Side-chain swaps in a minibinder against the carbamoyl phosphate synthase small chain

The target is the type-1 glutamine amidotransferase domain of the carbamoyl phosphate synthase small chain from Polynucleobacter necessarius subsp. necessarius. Its site is a set of strands and nearby loops, facing a 65-residue helical minibinder.

Target sequence: KVVAYDFGVKRNILRMLTERGCQLTVVPAQTTAAEVLAMNPDGVFFSNGPGDPGPCDYAIAAAKEIIEKGVPTFGICLGHQIMGLAAGAKTLKMKFGHHGANHPVKDLDTGRVAITSQNHGFAVDANTLPDNIRVTHVSLFDGSLQGLAWKDKPELCFQGHPEASPGPHDIAYLFDRFVELMNAASKK

Starting binder: GREERERLEREVVEVVEEFYRHNPGMTERDLREVIRLYIEKIRRGRFTREDLRNMRQHLEALKAQ

The predicted pose of the binder on its target:
Amino acid sequence: KVVAYDFGVKRNILRMLTERGCQLTVVPAQTTAAEVLAMNPDGVFFSNGPGDPGPCDYAIAAAKEIIEKGVPTFGICLGHQIMGLAAGAKTLKMKFGHHGANHPVKDLDTGRVAITSQNHGFAVDANTLPDNIRVTHVSLFDGSLQGLAWKDKPELCFQGHPEASPGPHDIAYLFDRFVELMNAASKK
Amino acid sequence: GREERERLEREVVEVVEEFYRHNPGMTERDLREVIRLYIEKIRRGRFTREDLRNMRQHLEALKAQ
Repeated sequence: KVVAYDFGVKRNILRMLTERGCQLTVVPAQTTAAEVLAMNPDGVFFSNGPGDPGPCDYAIAAAKEIIEKGVPTFGICLGHQIMGLAAGAKTLKMKFGHHGANHPVKDLDTGRVAITSQNHGFAVDANTLPDNIRVTHVSLFDGSLQGLAWKDKPELCFQGHPEASPGPHDIAYLFDRFVELMNAASKK
Repeated sequence: GREERERLEREVVEVVEEFYRHNPGMTERDLREVIRLYIEKIRRGRFTREDLRNMRQHLEALKAQ
């Protein structure tokens, strides 16, 4: 069971979760952590959405509490930025941003190169990451931060759009990683 | 056709090699893998002149920093 925050979520993203066996409950962006936790979810998803993550006070507060409780959490695009802010990192406005369907990203854990779709003008500032957060992915074009994981919690996030560049070289495996984290949490 | 595809392949290689020269985090192995993936996408018809234009815009922005 996965509770998904709707910031303008794309149908393809929801489909990627349901195709992997997730039972979804979609909630409004302002839903509190208390309301979400009362649903007893196996995992929480913070979706893509438009705009600057800084003014998303409700979502940042909710993400912080959900992550502190140790609930498996996955975020993409805007959701990635919200999770970064919830951890205490900062975002920055990119001069030109990343826009396009053919952006190469490296998974630092495996050495795998993936081609991703990028559409963002803000980024999590890698220089502001707390010690419990590690960088998992970087852009091969400019070295910018593309993915994060928590060292001590079942949390991960990614800046790119895995749903927009399907194929054998895509980043969709991160959805499988989220399922694995939820499965591992259930066994405990 | 074939000639246009091969021309696109050469242009993409040139752009990716420029990124390599400007990003110290990209290794030679990464460069070869990125090139391999883009050539595969071109041959499958999944990489367009617009994609190349976007890549060049990104390269120019990086060089301007």

The target's strands offer nonpolar P104, V113 and I115 alongside polar N102 and charged K106, while its loops add F96, L140, F141, D142 and H169. Every swap is in the binder, and residues numbered above 65 belong to the target. All structures and outcomes express how a structure prediction model sees the interface, and none comes from an experiment.

The first candidate makes E40H+H58Y in the starting design. In helix 2, E40 hydrogen-bonds to target H169, and in helix 3, H58 rests against F141 and bonds to D142. The prediction is essentially unchanged, so the start remains the running best. Y58 keeps both partners and adds F96, H98 and H103, but H40 has no steady contact and binder D51 loses its bond to N102, so the changes may offset each other.

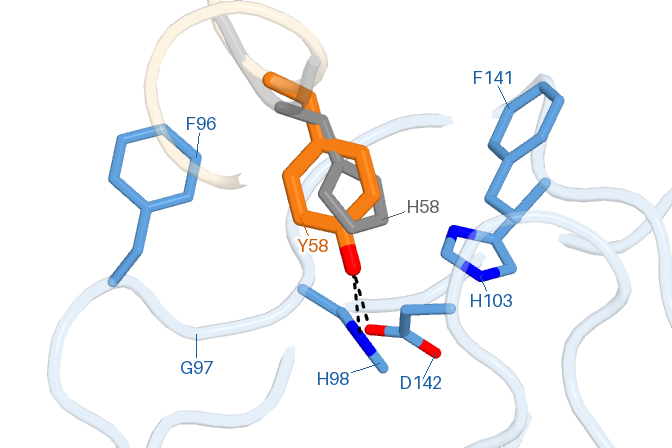
H58Y is shown near target F96, H98, H103, F141 and D142, with the old side chain gray, the new one orange and target residues blue. Dashes in these pictures mark polar contacts in a single prediction; a bond that most other predictions lack is treated as absent in the text.

E40R+R46G+F47Y replaces the same glutamate and two loop residues, R46, which grazes target N102 and P166, and F47, which lies against N102. The candidate is about as likely to bind, by the model, and is set aside. R40 and G46 make no lasting contact, while Y47 stays on N102, suggesting that either ring suits that spot.

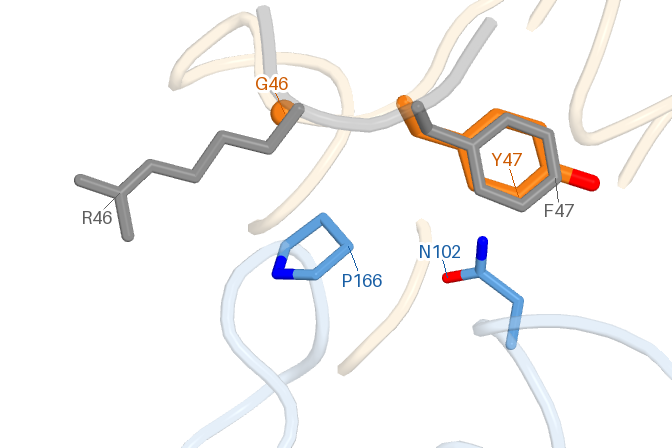
F47Y and R46G appear with target N102 and P166.

E40S changes only the partner of target H169. There is no clear predicted gain or loss. The shorter serine gives up the hydrogen bond, which therefore seems to contribute little, as is common where water competes for polar groups.

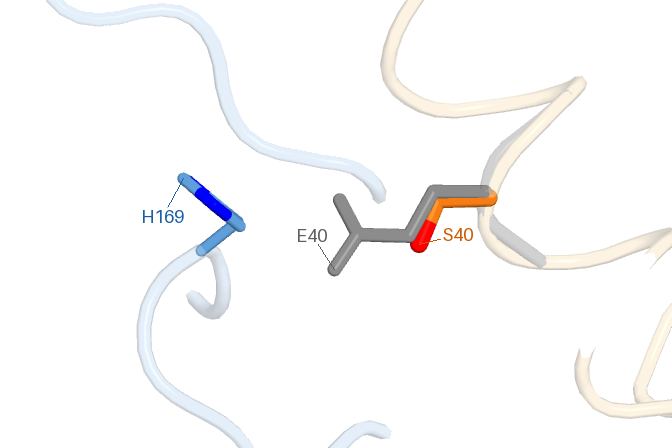
E40S is drawn beside target H169.

D51Y replaces a helix 3 aspartate that hydrogen-bonds to target N102. The prediction stays level with the running best. The tyrosine lies against A101 and N102, perhaps making up for the lost bond and for contacts lost elsewhere with D142 and H169.

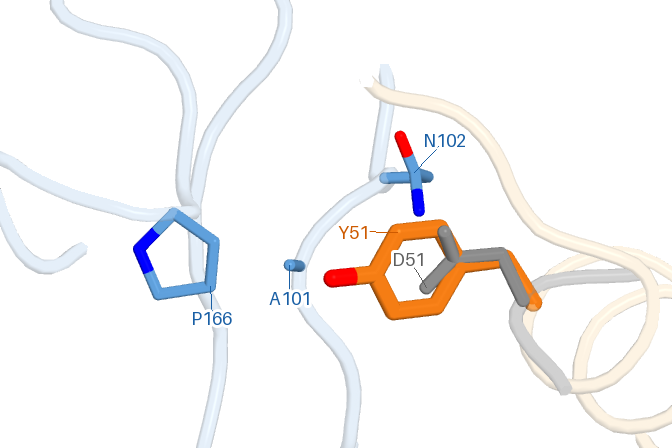
D51Y is shown with target A101, N102 and P166.

In R44M+R46Y, the outgoing R44 of helix 2 brushes target P168, and R46 brushes N102 and P166. By the model, binding is no more or less likely. Both new side chains meet P168, and Y46 also covers P166 and G167 and bonds through its backbone to N102. The contacts do not explain why this added coverage brings no benefit.

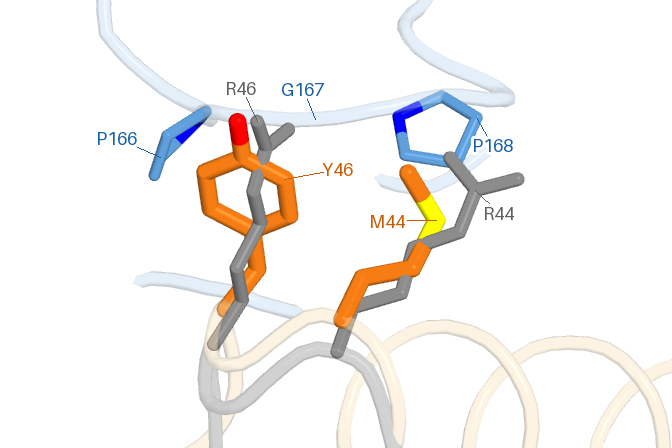
R46Y and R44M appear alongside target P166, G167 and P168.

N23S+R46V+M55A alters the lightly engaged R46 and two neighbors of target F141, loop residue N23 and M55 of helix 3. N23 also touches D142 and hydrogen-bonds to the L140 backbone. The predicted outcome is neutral. S23 bonds to the backbones of L140 and F141, possibly preserving the asparagine's role, while V46 only grazes N102 and A55 nearly leaves F141.

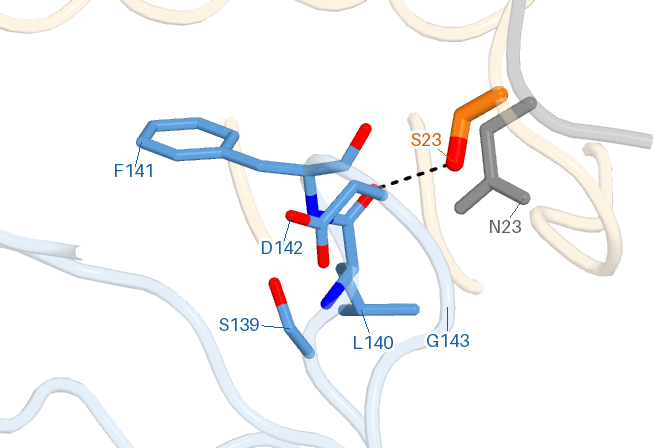
N23S is shown with target residues S139 through G143.

E33Y+Y38V changes helix 2, where E33 touches target V113, and Y38 bonds to the N102 backbone and contacts N102, I115 and F141. The prediction hardly moves, and the start is still the running best. V38 has no steady contact, but Y33 reaches H169 as well as V113, and binder K41 gains a salt bridge to E163, which may compensate.

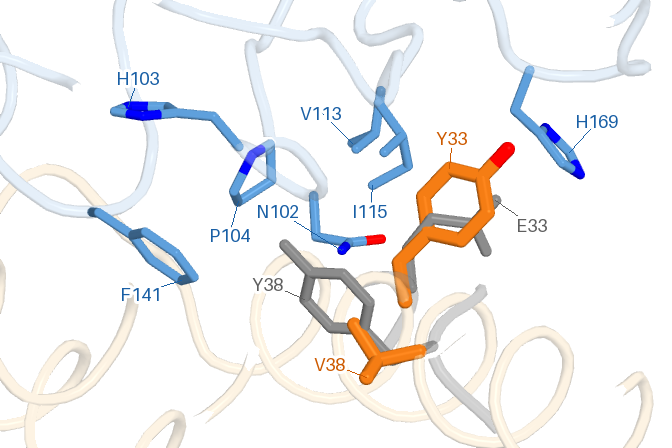
Y38V and E33Y are drawn among target N102, P104, V113, I115, F141 and H169.

E40T puts a small, branched residue in place of the glutamate bonded to target H169. This candidate also ties in the prediction. Threonine makes no steady contact, supporting the inference that the bond is dispensable.

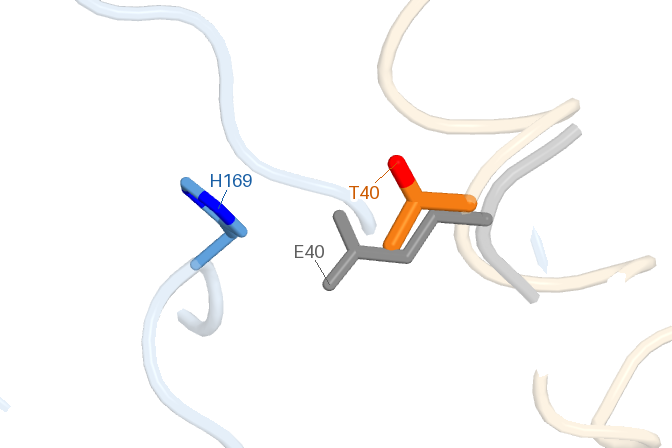
E40T appears with target H169.

K41R exchanges a helix 2 lysine that leans on target I115. The result is a slight predicted gain, and the candidate becomes the running best. R41 keeps I115 and adds a hydrogen bond to N102, probably helped by arginine's longer reach and broad array of donors. Elsewhere, the binder's R46 backbone bonds to N102, Y38 meets P104, and E40 lets go of H169.

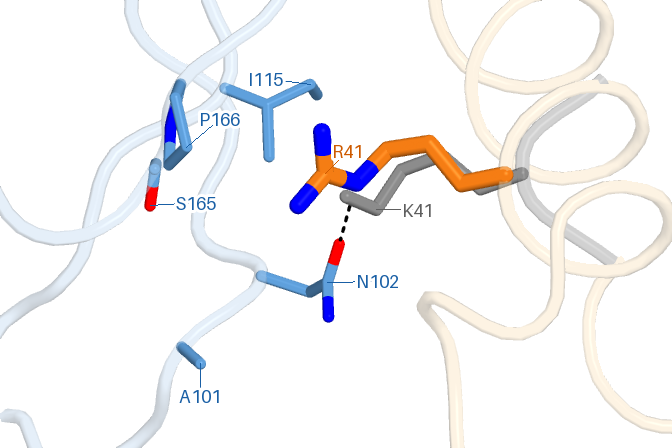
K41R is shown with target A101, N102, I115, S165 and P166.

L37I+Q57R changes a helix 2 leucine touching target V113, I115 and H169, and a helix 3 glutamine with no steady partner. The candidate is slightly more likely to bind, by the model, and both swaps carry forward. I37 keeps the same neighbors, R57 stays out of contact, and the E40 bond to H169 returns. Isoleucine may fit the patch better, but the two swaps are not separated here.

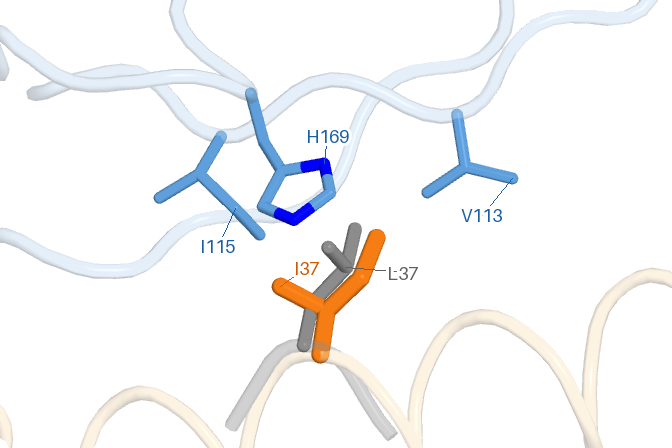
L37I is drawn against target V113, I115 and H169.

N23M+A61M replaces the asparagine bonded to the target's L140 backbone and a helix 3 alanine touching F96. A predicted loss follows, and the pair is dropped. M61 still meets F96 and M23 still meets F141 and D142, but the backbone bond is gone and binder H58 leaves F141. Since serine keeps that bond and is tolerated, its absence is a plausible cause, although the bulk of M61 could also matter.

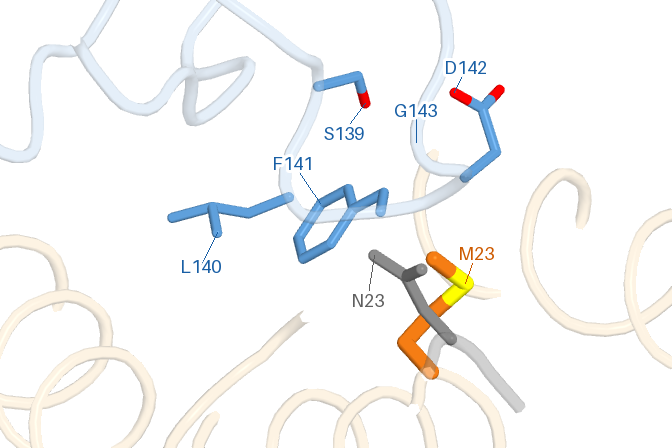
N23M appears beside target residues S139 through G143.

F47Y, now alone, adds a hydroxyl to the loop ring resting on target N102. The prediction is much the same, and the swap is not kept. Y47 retains the contact without forming a hydrogen bond to the target, so the hydroxyl apparently adds little.

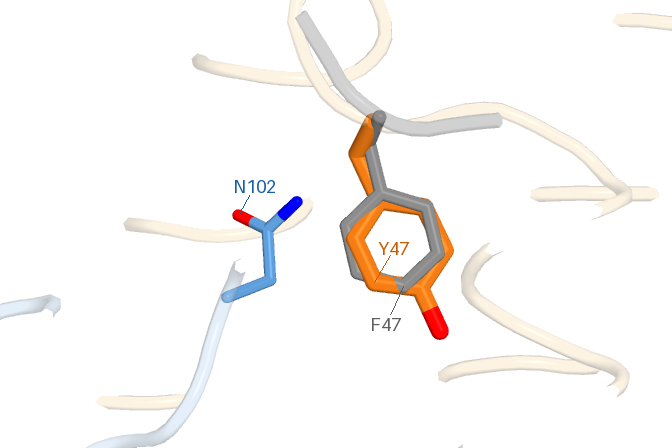
F47Y is shown with target N102.

I37F+Y38F enlarges the residue on target V113, I115 and H169 and removes the hydroxyl from the tyrosine bonded to the N102 backbone. No predicted gain or loss emerges. F37 keeps its neighbors, and F38 loses the bond while still covering N102, P104, I115 and F141. This surface seems to accept several nonpolar shapes.

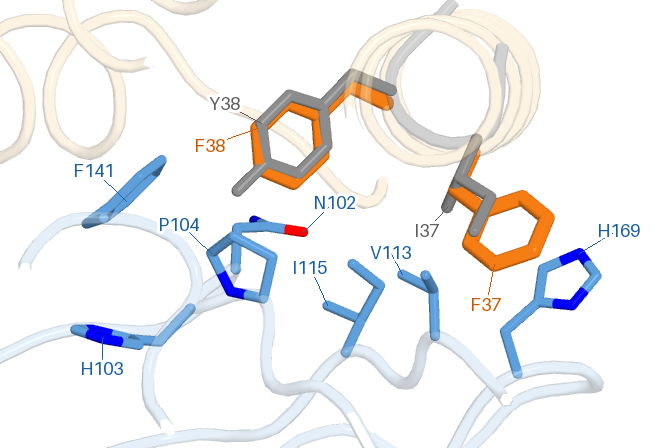
Y38F and I37F are drawn with target N102, P104, V113, I115, F141 and H169.

R5M+F47Y+M55Q changes R5 of helix 1, which has no steady target contact, F47 on target N102, and M55 on F141. The candidate is more likely to bind, by the model, and becomes the running best with all three swaps. M5 remains unengaged and Y47 stays on N102, while Q55 keeps F141 and adds a hydrogen bond to the N102 backbone. Glutamine offers a polar tip at roughly methionine's length, and F47Y alone is neutral, so the new bond is a plausible explanation, though no candidate tests M55Q alone.

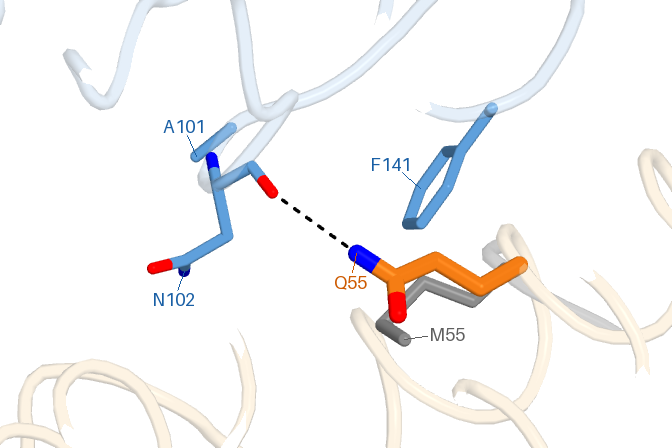
M55Q appears with target A101, N102 and F141.

M26I+D51W swaps a loop methionine lying on target L140 and the aspartate that touches and bonds to N102. The predicted loss is large, and the running best stands. I26 still meets L140 and W51 meets N102 without the bond, but the binder shifts, and its N23 trades the L140 backbone bond for one to F141 and no longer nestles against F141 and D142. Because tyrosine is tolerated at position 51 in the starting design, losing aspartate seems an insufficient explanation. The larger tryptophan, the branched isoleucine or both may displace the binder.

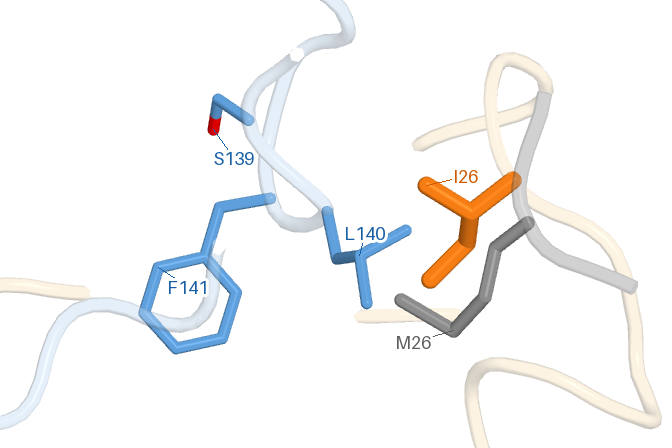
M26I is shown near target S139, L140 and F141.

I37L+Q55N restores leucine on target V113, I115 and H169 and shortens the glutamine spanning F141 and the N102 backbone. By the model, the chance of binding is about the same, and neither swap is retained. L37 keeps its neighbors, and N55 touches F141 without bonding to N102. A new bond from binder N54 to the H99 backbone may compensate, or the Q55 bond may matter only modestly.

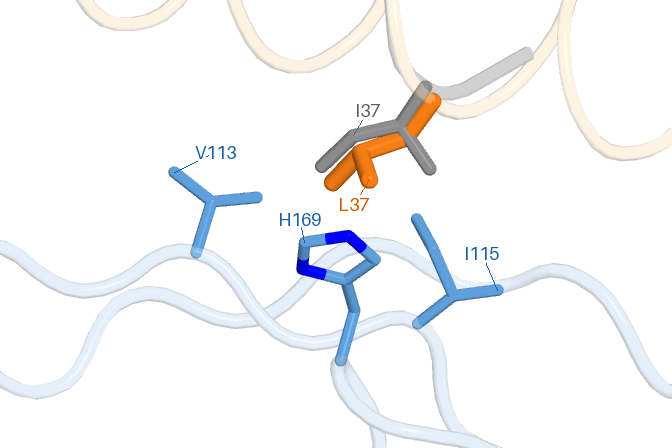
I37L is drawn with target V113, I115 and H169.

T27W+Y38D changes a loop threonine that skims target K106 and the tyrosine that bonds to the N102 backbone and touches F141. The prediction holds steady, leaving the running best in place. W27 likewise skims K106, and D38 only brushes I115. The contacts do not readily explain this tolerance, though it agrees with the earlier replacements of Y38.

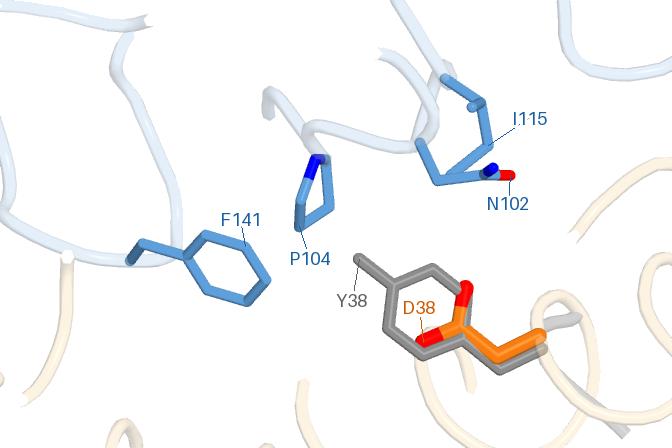
Y38D appears among target N102, P104, I115 and F141.

D30E lengthens a helix 2 aspartate that touches target L140 and forms a salt bridge with K106. The predicted effect is negligible, and the swap is left out. E30 keeps both interactions, suggesting that either acid can reach the flexible lysine.

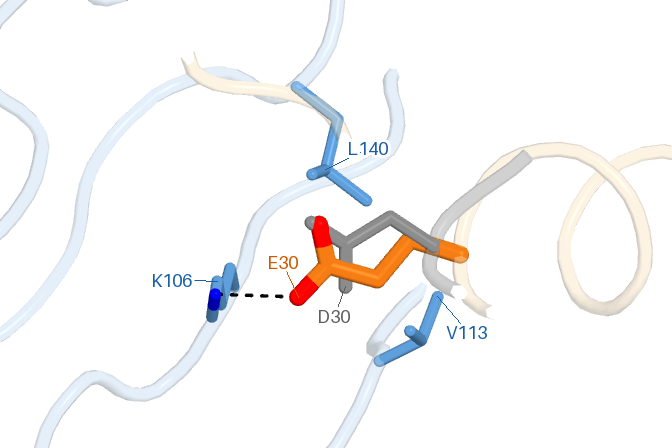
D30E is shown with target K106, V113 and L140.

The best design overall carries R5M+L37I+K41R+F47Y+M55Q+Q57R. It shows a large predicted gain over the start, with moderate confidence in the modelled interface.

Final binder: GREEMERLEREVVEVVEEFYRHNPGMTERDLREVIRIYIERIRRGRYTREDLRNQRRHLEALKAQ

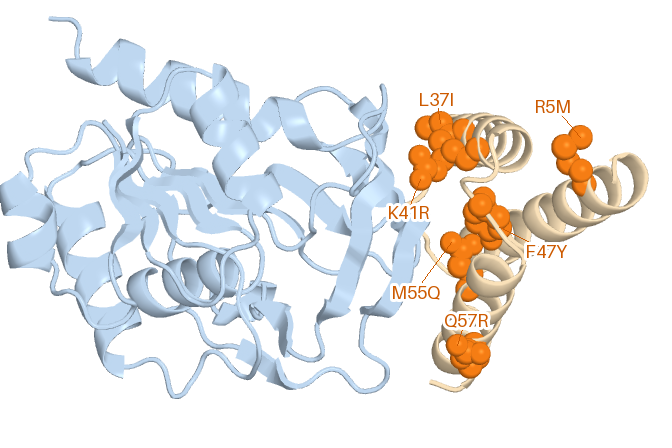
The whole final complex is shown with the target pale blue, the binder pale orange and the side chains that differ from the start as orange spheres.

The predictions favor a binder that covers the target's nonpolar patches and offers hydrogen bonds beside them, especially to N102. Arginine at binder position 41 has the most direct support, a slight gain on its own, and in the final design it also forms a salt bridge with target E163. Glutamine at 55, linking F141 and N102, is favored as part of a group of swaps. Position 37 suits a nonpolar side chain against V113 and I115, position 30 an acid near K106, position 47 an aromatic ring on N102, and position 23 a small polar residue that can bond to the L140 backbone. Binder F19 and V34 cover F141 and P104 but are never varied.

The predictions are tolerant at binder positions 38 and 40, and extra contacts from 44, 46 and 58 bring no evident benefit in the combinations tried. They disfavor N23M+A61M and, more strongly, M26I+D51W. Both pairs add bulk to helix 3 and break the bond between binder position 23 and the target's L140 backbone, so changes that do the same are the ones to avoid.